# Designing a nanobody against TonB

The target is the energy transducer TonB from Paracoccaceae: MGSASTDAMSSVIELRAHMRPDGGVERVEMLSANGPSEAGNRTAYETARRAVMRCAQNGALPADKYEQWQQIDMTFDYNAMRLR

Starting nanobody, numbered sequentially rather than by an antibody scheme: QVQLVESGGGSVQAGGSLRLSCAASGNTDIIKVMGWFRQGPGKEREGVASINTEAGFKYYTDSVKGRFTISQDNAKNTIYLQMNSLKPEDTAMYFCAGNVGSSPPIIFPGQGNYWGRGTQVTVSS

Predicted complex (target, then binder):
């Protein structure tokens, strides 16, 4: 039972942040989740969603280019975050 | 108090690969998002990819999705950009940028608080 290689949860979540013109986050949409377990995917999604909702405001996003950032797609790799 | 130094640029034929590195030094604990921008002969500096080091989010501009991969090594405070299937349109000066806030991905130059001097990537047909 010594190998830990398969114990690492590997959840890659694709998210879409829907941005308001003022730079706030209106809502977050899960586009996909491909982890090995449903519980792991749920945990990764909730963590990612909370993090995205906290990122609003200070981005200094250019208002005149709103069409370019009104939807921002991101990938969340839970394995990359496990060290912290 | 943060310095960013890019390396790994060079010349390659279309279809080839390059790997860029950006090493952060100084008071690096304040950097929460790092990313890559590029500025080609057509002008305007544009965002390419970014990574939120605490939350783990990665962002890619559409033209590089599937070809470029951003990654990091926390022990060295270094980010990487693996560039595969390179095209002449990828020719540009590539810049590393860092942001001190818990912000969305860095996509536009105004979001960069610290900048490197850049490394040239040239892709010939």
């Amino acid at each position: 039972m010594g190998s830990a290689s398969t114990d690492a949860m590997s959840s890659v979540i694709e998210l879409r942040a829907h941005m308001r013109p003022d730079g706030g986050v209106e809502r977050v949409e899960m586009l996909s989740a491909n982890g090995p377990s449903e519980a792991g995917n749920r945990t990764a999604y909730e963590t990612a969603r909370r993090a995205v909702m906290r990122c609003a405001q200070n981005g200094a996003l250019p208002a005149d280019k709103y069409e370019q950032w009104q939807q921002i797609d991101m990938t969340f790799d839970y394995n990359a975050m496990r060290l912290r | 108090q943060v310095q960013l130094v890019e390396s790994g640029g060079g010349s390659v034929q279309a279809g080839g690969s390059l790997r860029l590195s950006c090493a952060a030094s100084g008071n690096t604990d304040i950097i929460k998002v790092m990313g890559w921008f590029r500025q080609g002969p057509g002008k305007e500096r544009e965002g390419v990819a970014s990574i939120n080091t605490e939350a783990g989010f990665k962002y890619y501009t559409d033209s590089v999705k599937g070809r470029f991969t951003i990654s990091q090594d926390n022990a060295k405070n270094t980010i990487y950009l693996q560039m595969n299937s390179l095209k002449p349109e990828d020719t540009a000066m590539y810049f590393c940028a860092g942001n001190v806030g818990s912000s969305p991905p860095i996509i536009f130059p105004g979001q960069g608080n610290y900048w490197g001097r850049g490394t040239q990537v040239t892709v010939s047909s």

All structures and binding outcomes here are computed predictions, not measurements.

## Variant 1

A55S/Y59H/S102F is predicted to be very harmful, so the starting design remains the current lead. Binder Y59, in CDR2, rests against TonB I72, while binder A55 and S102 only graze the target. The variant has no reliable pose, leaving the cause unclear.

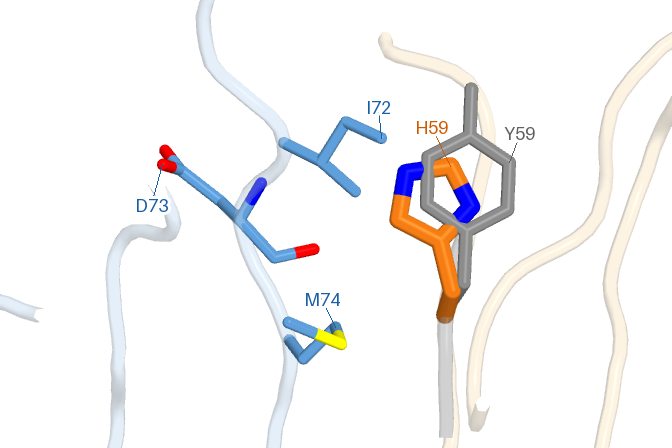
Y59H overlaid on the earlier pose near TonB I72, D73 and M74, with the old side chain gray, the new one orange and target residues blue. These views use one predicted model apiece and draw its polar contacts as dashes; only those that persist from model to model count as bonds in the text.

## Variant 2

F57D/P105L is also predicted to be very harmful. Binder F57 occupies a hydrophobic patch formed by TonB L15, A48, A51, V52, M74 and F76, which probably cannot accommodate a charge. The nanobody docks differently: D57 forms a salt bridge with TonB K65, and CDR3 residue 105 trades TonB M74 for P62.

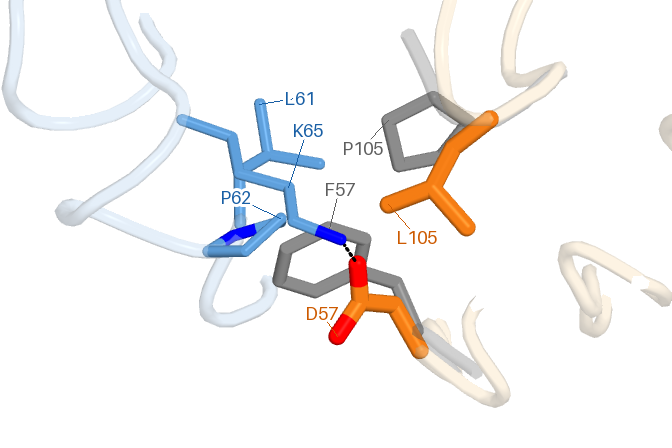
F57D/P105L near TonB L61, P62 and K65, with the old binder overlaid on the new pose.

## Variant 3

The prediction for F57H/F108L/Q111R is severe harm, with no dependable pose. Besides making binder 57 more polar, it removes the CDR3 ring of F108 from TonB L61, P62, K65 and W69. Both hydrophobic contact areas may suffer together.

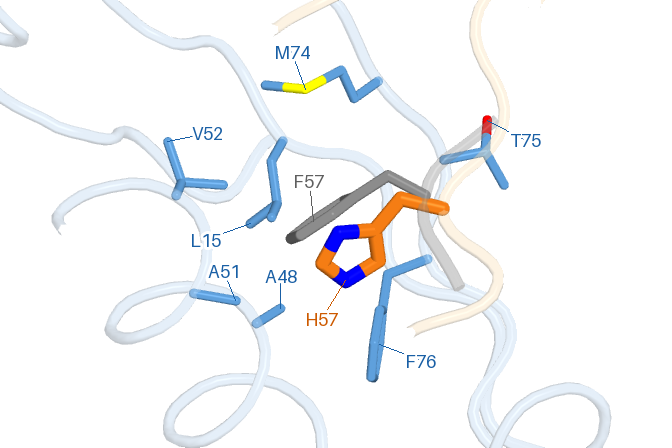
F57H overlaid on the earlier pose among TonB L15, V52, M74 and F76.

## Variant 4

S103R/P105W is predicted to be harmless but brings no gain, and is not kept. Binder R103 hydrogen-bonds to the backbone of TonB G23, N58 and G59 and touches L61. Binder W105 retains TonB M74 and adds M19 and I72. More contacts need not make a better design.

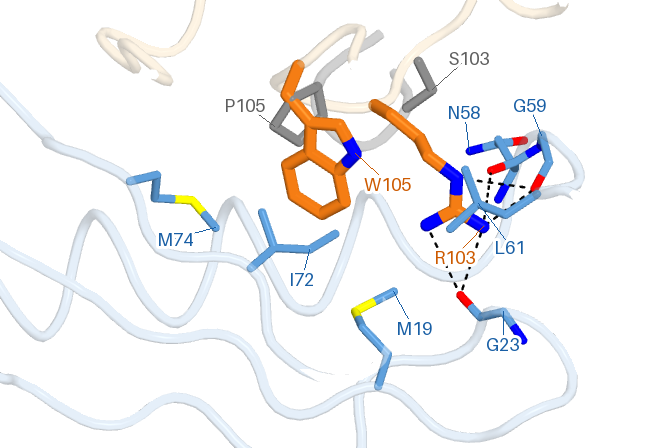
S103R/P105W with TonB M19, G23, N58, G59, L61, I72 and M74.

## Variant 5

F57W/S102G/F108V is predicted to be highly harmful, and its placement is uncertain. Tryptophan may crowd the patch around binder 57, while valine may be too short to replace F108. Neither effect is isolated.

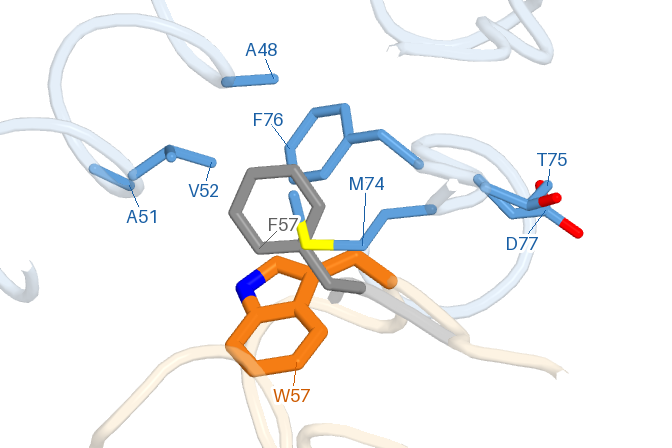
F57W near TonB A48, A51, V52, M74 and F76.

## Variant 6

On its own, E54D is predicted to be neutral, and the lead stands. Either acid at this CDR2 position only brushes TonB M81, so shortening it changes little.

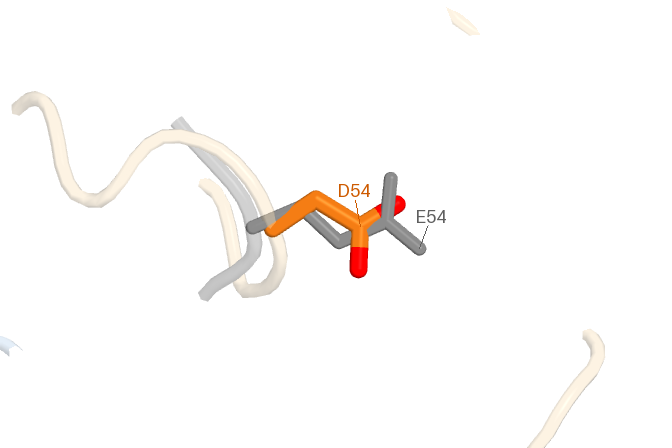
E54D, with no target residue close enough to draw.

## Variant 7

K58H/Y59D/S102D is predicted to do great harm, and no convincing pose emerges. In the lead, binder K58 shares a backbone hydrogen bond with the TonB strand at T75. Aspartate at binder 59 removes the ring covering TonB I72 and might also repel nearby D73.

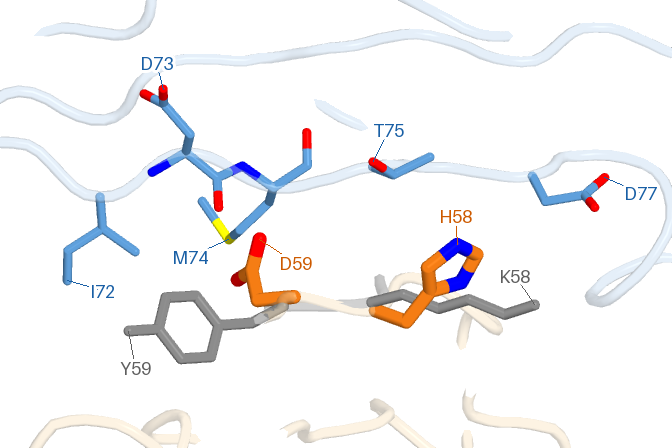
K58H/Y59D overlaid on the earlier pose beside TonB I72, D73, M74 and T75.

## Variant 8

K58Y/G110F is predicted to be harmful. Binder Y58 preserves the backbone bond and leans against TonB T75 and A80. In CDR3, F110 reaches TonB L61, P62 and W69, but binder F108 loses P62. The two rings may be competing for one surface.

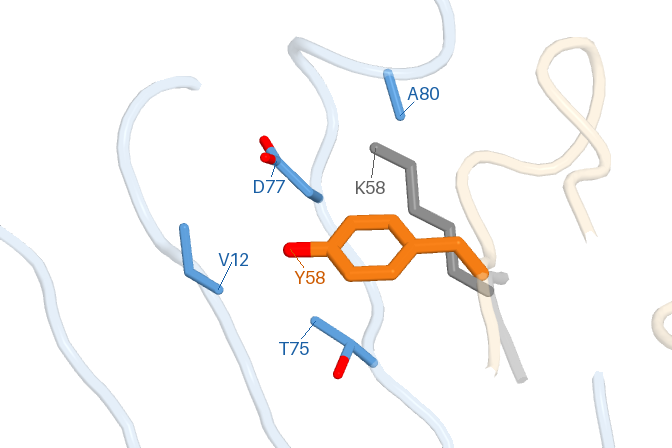
K58Y near TonB V12, T75, D77 and A80.

## Variant 9

G56L/S103G is predicted to be harmless, without displacing the lead. In CDR2, leucine turns a faint contact with TonB F76 into real packing, while binder 103 stays marginal beside TonB C55. The added packing yields no net benefit in this pairing.

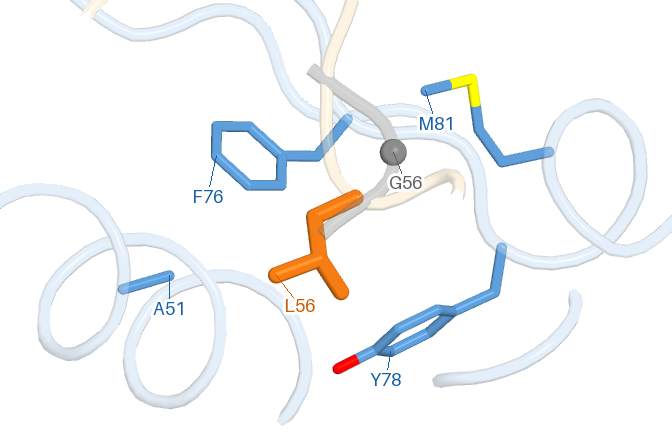
G56L near TonB A51, F76, Y78 and M81.

## Variant 10

Y59F/S102L/P105G is predicted to be very harmful and cannot be placed with confidence. Binder 59 stays aromatic, but glycine at 105 removes the proline lying against TonB M74 and may loosen CDR3. Leucine at 102 could also contribute.

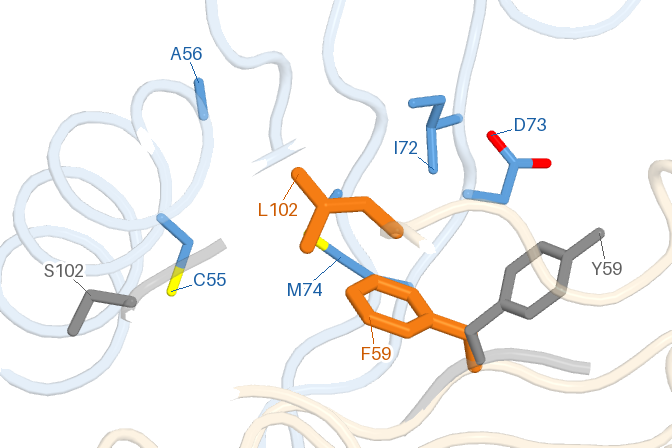
Y59F/S102L with TonB C55, A56, I72, D73 and M74.

## Variant 11

For F57H/K58V, the prediction is again severe harm with no settled pose. Both variants containing binder H57 fare badly, consistent with a polar ring suiting the patch around TonB V52 and F76 poorly, although histidine is never tested alone.

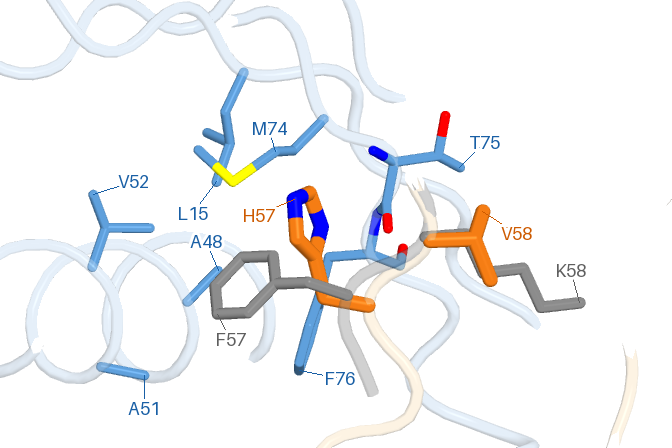
F57H/K58V overlaid on the earlier pose near TonB V52, M74, T75 and F76.

## Variant 12

G56A is predicted to be helpful and becomes the current lead. Glycine only skims TonB T75, F76 and D77, whereas alanine nestles against A80 and M81. The methyl group probably fills a small gap and may also steady CDR2.

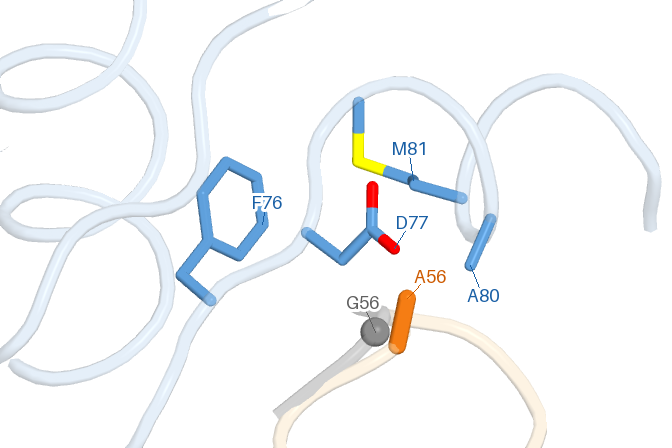
G56A with TonB F76, D77, A80 and M81.

## Variant 13

Added to this lead, A55T/S102I/Q111R is predicted to be very harmful, with no trustworthy pose. Binder Q111 now lies against TonB L61, where arginine may fit poorly. Binder 55 and 102 make only light contact, though branched replacements could crowd them.

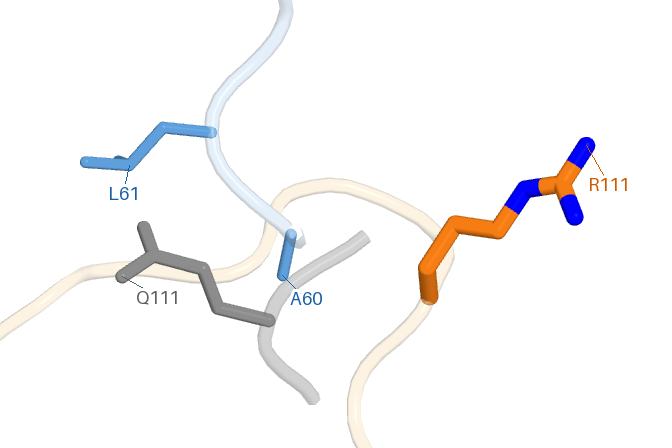
Q111R overlaid on the earlier pose beside TonB A60 and L61.

## Variant 14

F57I/K58Q is predicted to be helpful and is carried forward. Binder I57 covers less of the hydrophobic patch, retaining TonB M74 and F76. Binder Q58 keeps the backbone bond to TonB T75, adds a hydrogen bond to the D77 backbone and touches A80.

The pose shifts, bringing binder I51 and framework S71 against TonB A80, and binder A56 against TonB Y78. This reseating may explain the gain, which belongs to the pair.

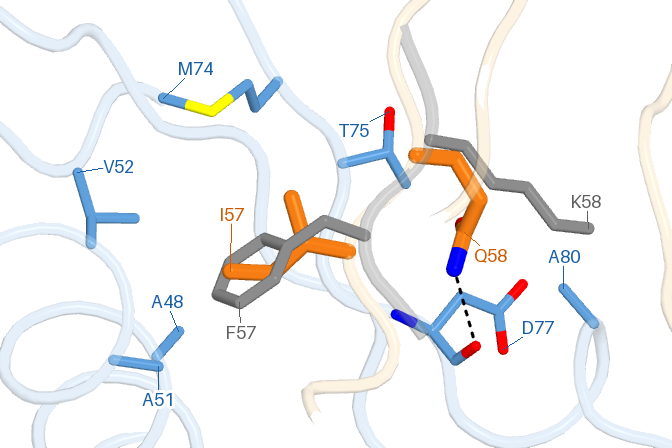
F57I/K58Q with TonB V52, M74, T75, D77 and A80.

## Variant 15

The CDR3 combination S102T/S103G/P104Q is predicted to be helpful, giving a new lead. Binder T102 meets TonB N58, and Q104 exchanges proline's contact with TonB C55 for a hydrogen bond to the G23 backbone. Binder I57 also gains TonB V52. Glycine may help the loop adjust, but no mutation can be credited individually.

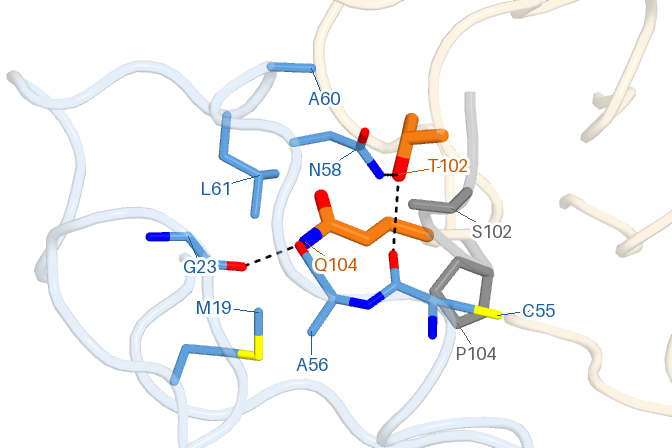
P104Q/S102T near TonB G23, C55, A56 and N58.

## Variant 16

E54P/F108P is predicted to be strongly harmful. Binder F108 spans TonB L61, P62, K65, Q68 and W69, but proline retains only L61. Binder P54 has no stable contact, and I57 loses TonB A48, V52 and F76, suggesting disruption across the interface.

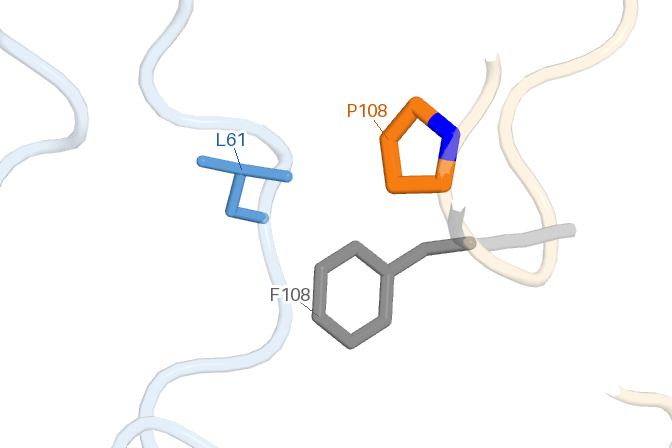
F108P beside TonB L61, with the old binder overlaid on the new pose.

## Variant 17

D29G/G103S/F108L is predicted to be harmful. Binder 29, in CDR1, has no lasting target contact either way, and S103 settles against TonB C55. Binder L108 holds only TonB P62 and K65, while I57 loses V52. Leucine seems an incomplete substitute for the broad aromatic ring.

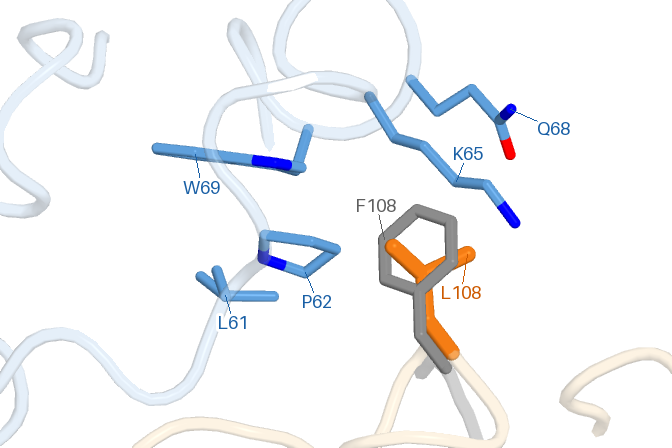
F108L with TonB L61, P62, K65, Q68 and W69.

## Variant 18

Severe harm is predicted for Y59E/G103L. Binder E59 scarcely reaches TonB I72 and sits near acidic D73, while L103 adds only glancing contacts. Binder I51 loses TonB A80, and I57 loses A48 and V52. Replacing the ring with a charge plausibly unseats CDR2.

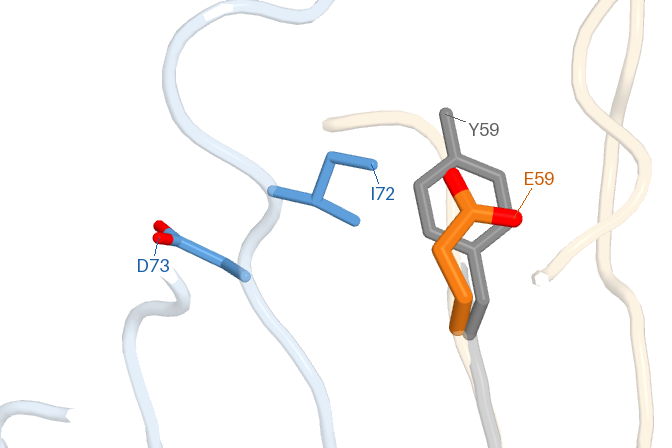
Y59E beside TonB I72 and D73.

## Variant 19

I57V/G103D/I107L is predicted to be harmful. Binder L107 retains TonB I72, and D103 contacts C55. Binder V57, however, keeps only TonB M74, losing A48, V52 and F76. Valine may be too small, though the other mutations could share the blame.

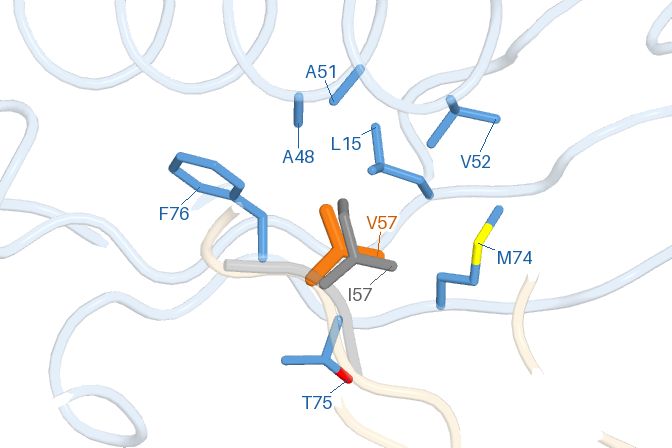
I57V near TonB A48, V52, M74 and F76.

## What TonB wants from a binder

The best design is variant 15, which carries G56A/F57I/K58Q/S102T/S103G/P104Q and is predicted to be far better than the start, with a confidently modelled interface.

Final sequence: QVQLVESGGGSVQAGGSLRLSCAASGNTDIIKVMGWFRQGPGKEREGVASINTEAAIQYYTDSVKGRFTISQDNAKNTIYLQMNSLKPEDTAMYFCAGNVGTGQPIIFPGQGNYWGRGTQVTVSS

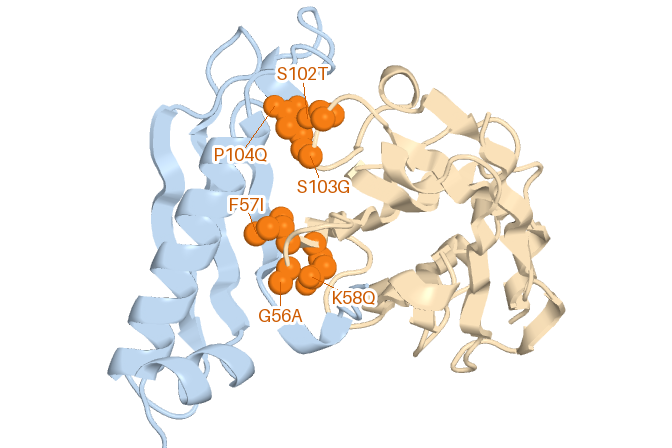
The final complex, with TonB pale blue, the nanobody pale orange and side chains that differ from the start as orange spheres.

In CDR2, the predictions favor a small alanine at 56, beside TonB F76 and Y78, and a substantial hydrophobic residue at 57, best seen as isoleucine, against A48, V52, M74 and F76. Binder Q58 supplies hydrogen bonds to the TonB backbone at T75 and D77, and aromatic Y59 covers I72. The framework contributes too: binder Q72 pairs with the backbone of TonB A80 and R82, and binder K65 forms a salt bridge with TonB D73.

In CDR3, they favor keeping F108 across TonB L61, P62, K65, Q68 and W69, with nonpolar binder residues 105 and 107 on TonB M74 and I72. Polar binder T102 and Q104 suit the target loops at N58 and G23, while binder Q111 rests against TonB A60 and L61.

The predictions argue against polar, very bulky or undersized residues at binder 57, acids at 59, smaller replacements for F108 and an extra ring at 110. These cautions come from combined mutations, so each remains an inference.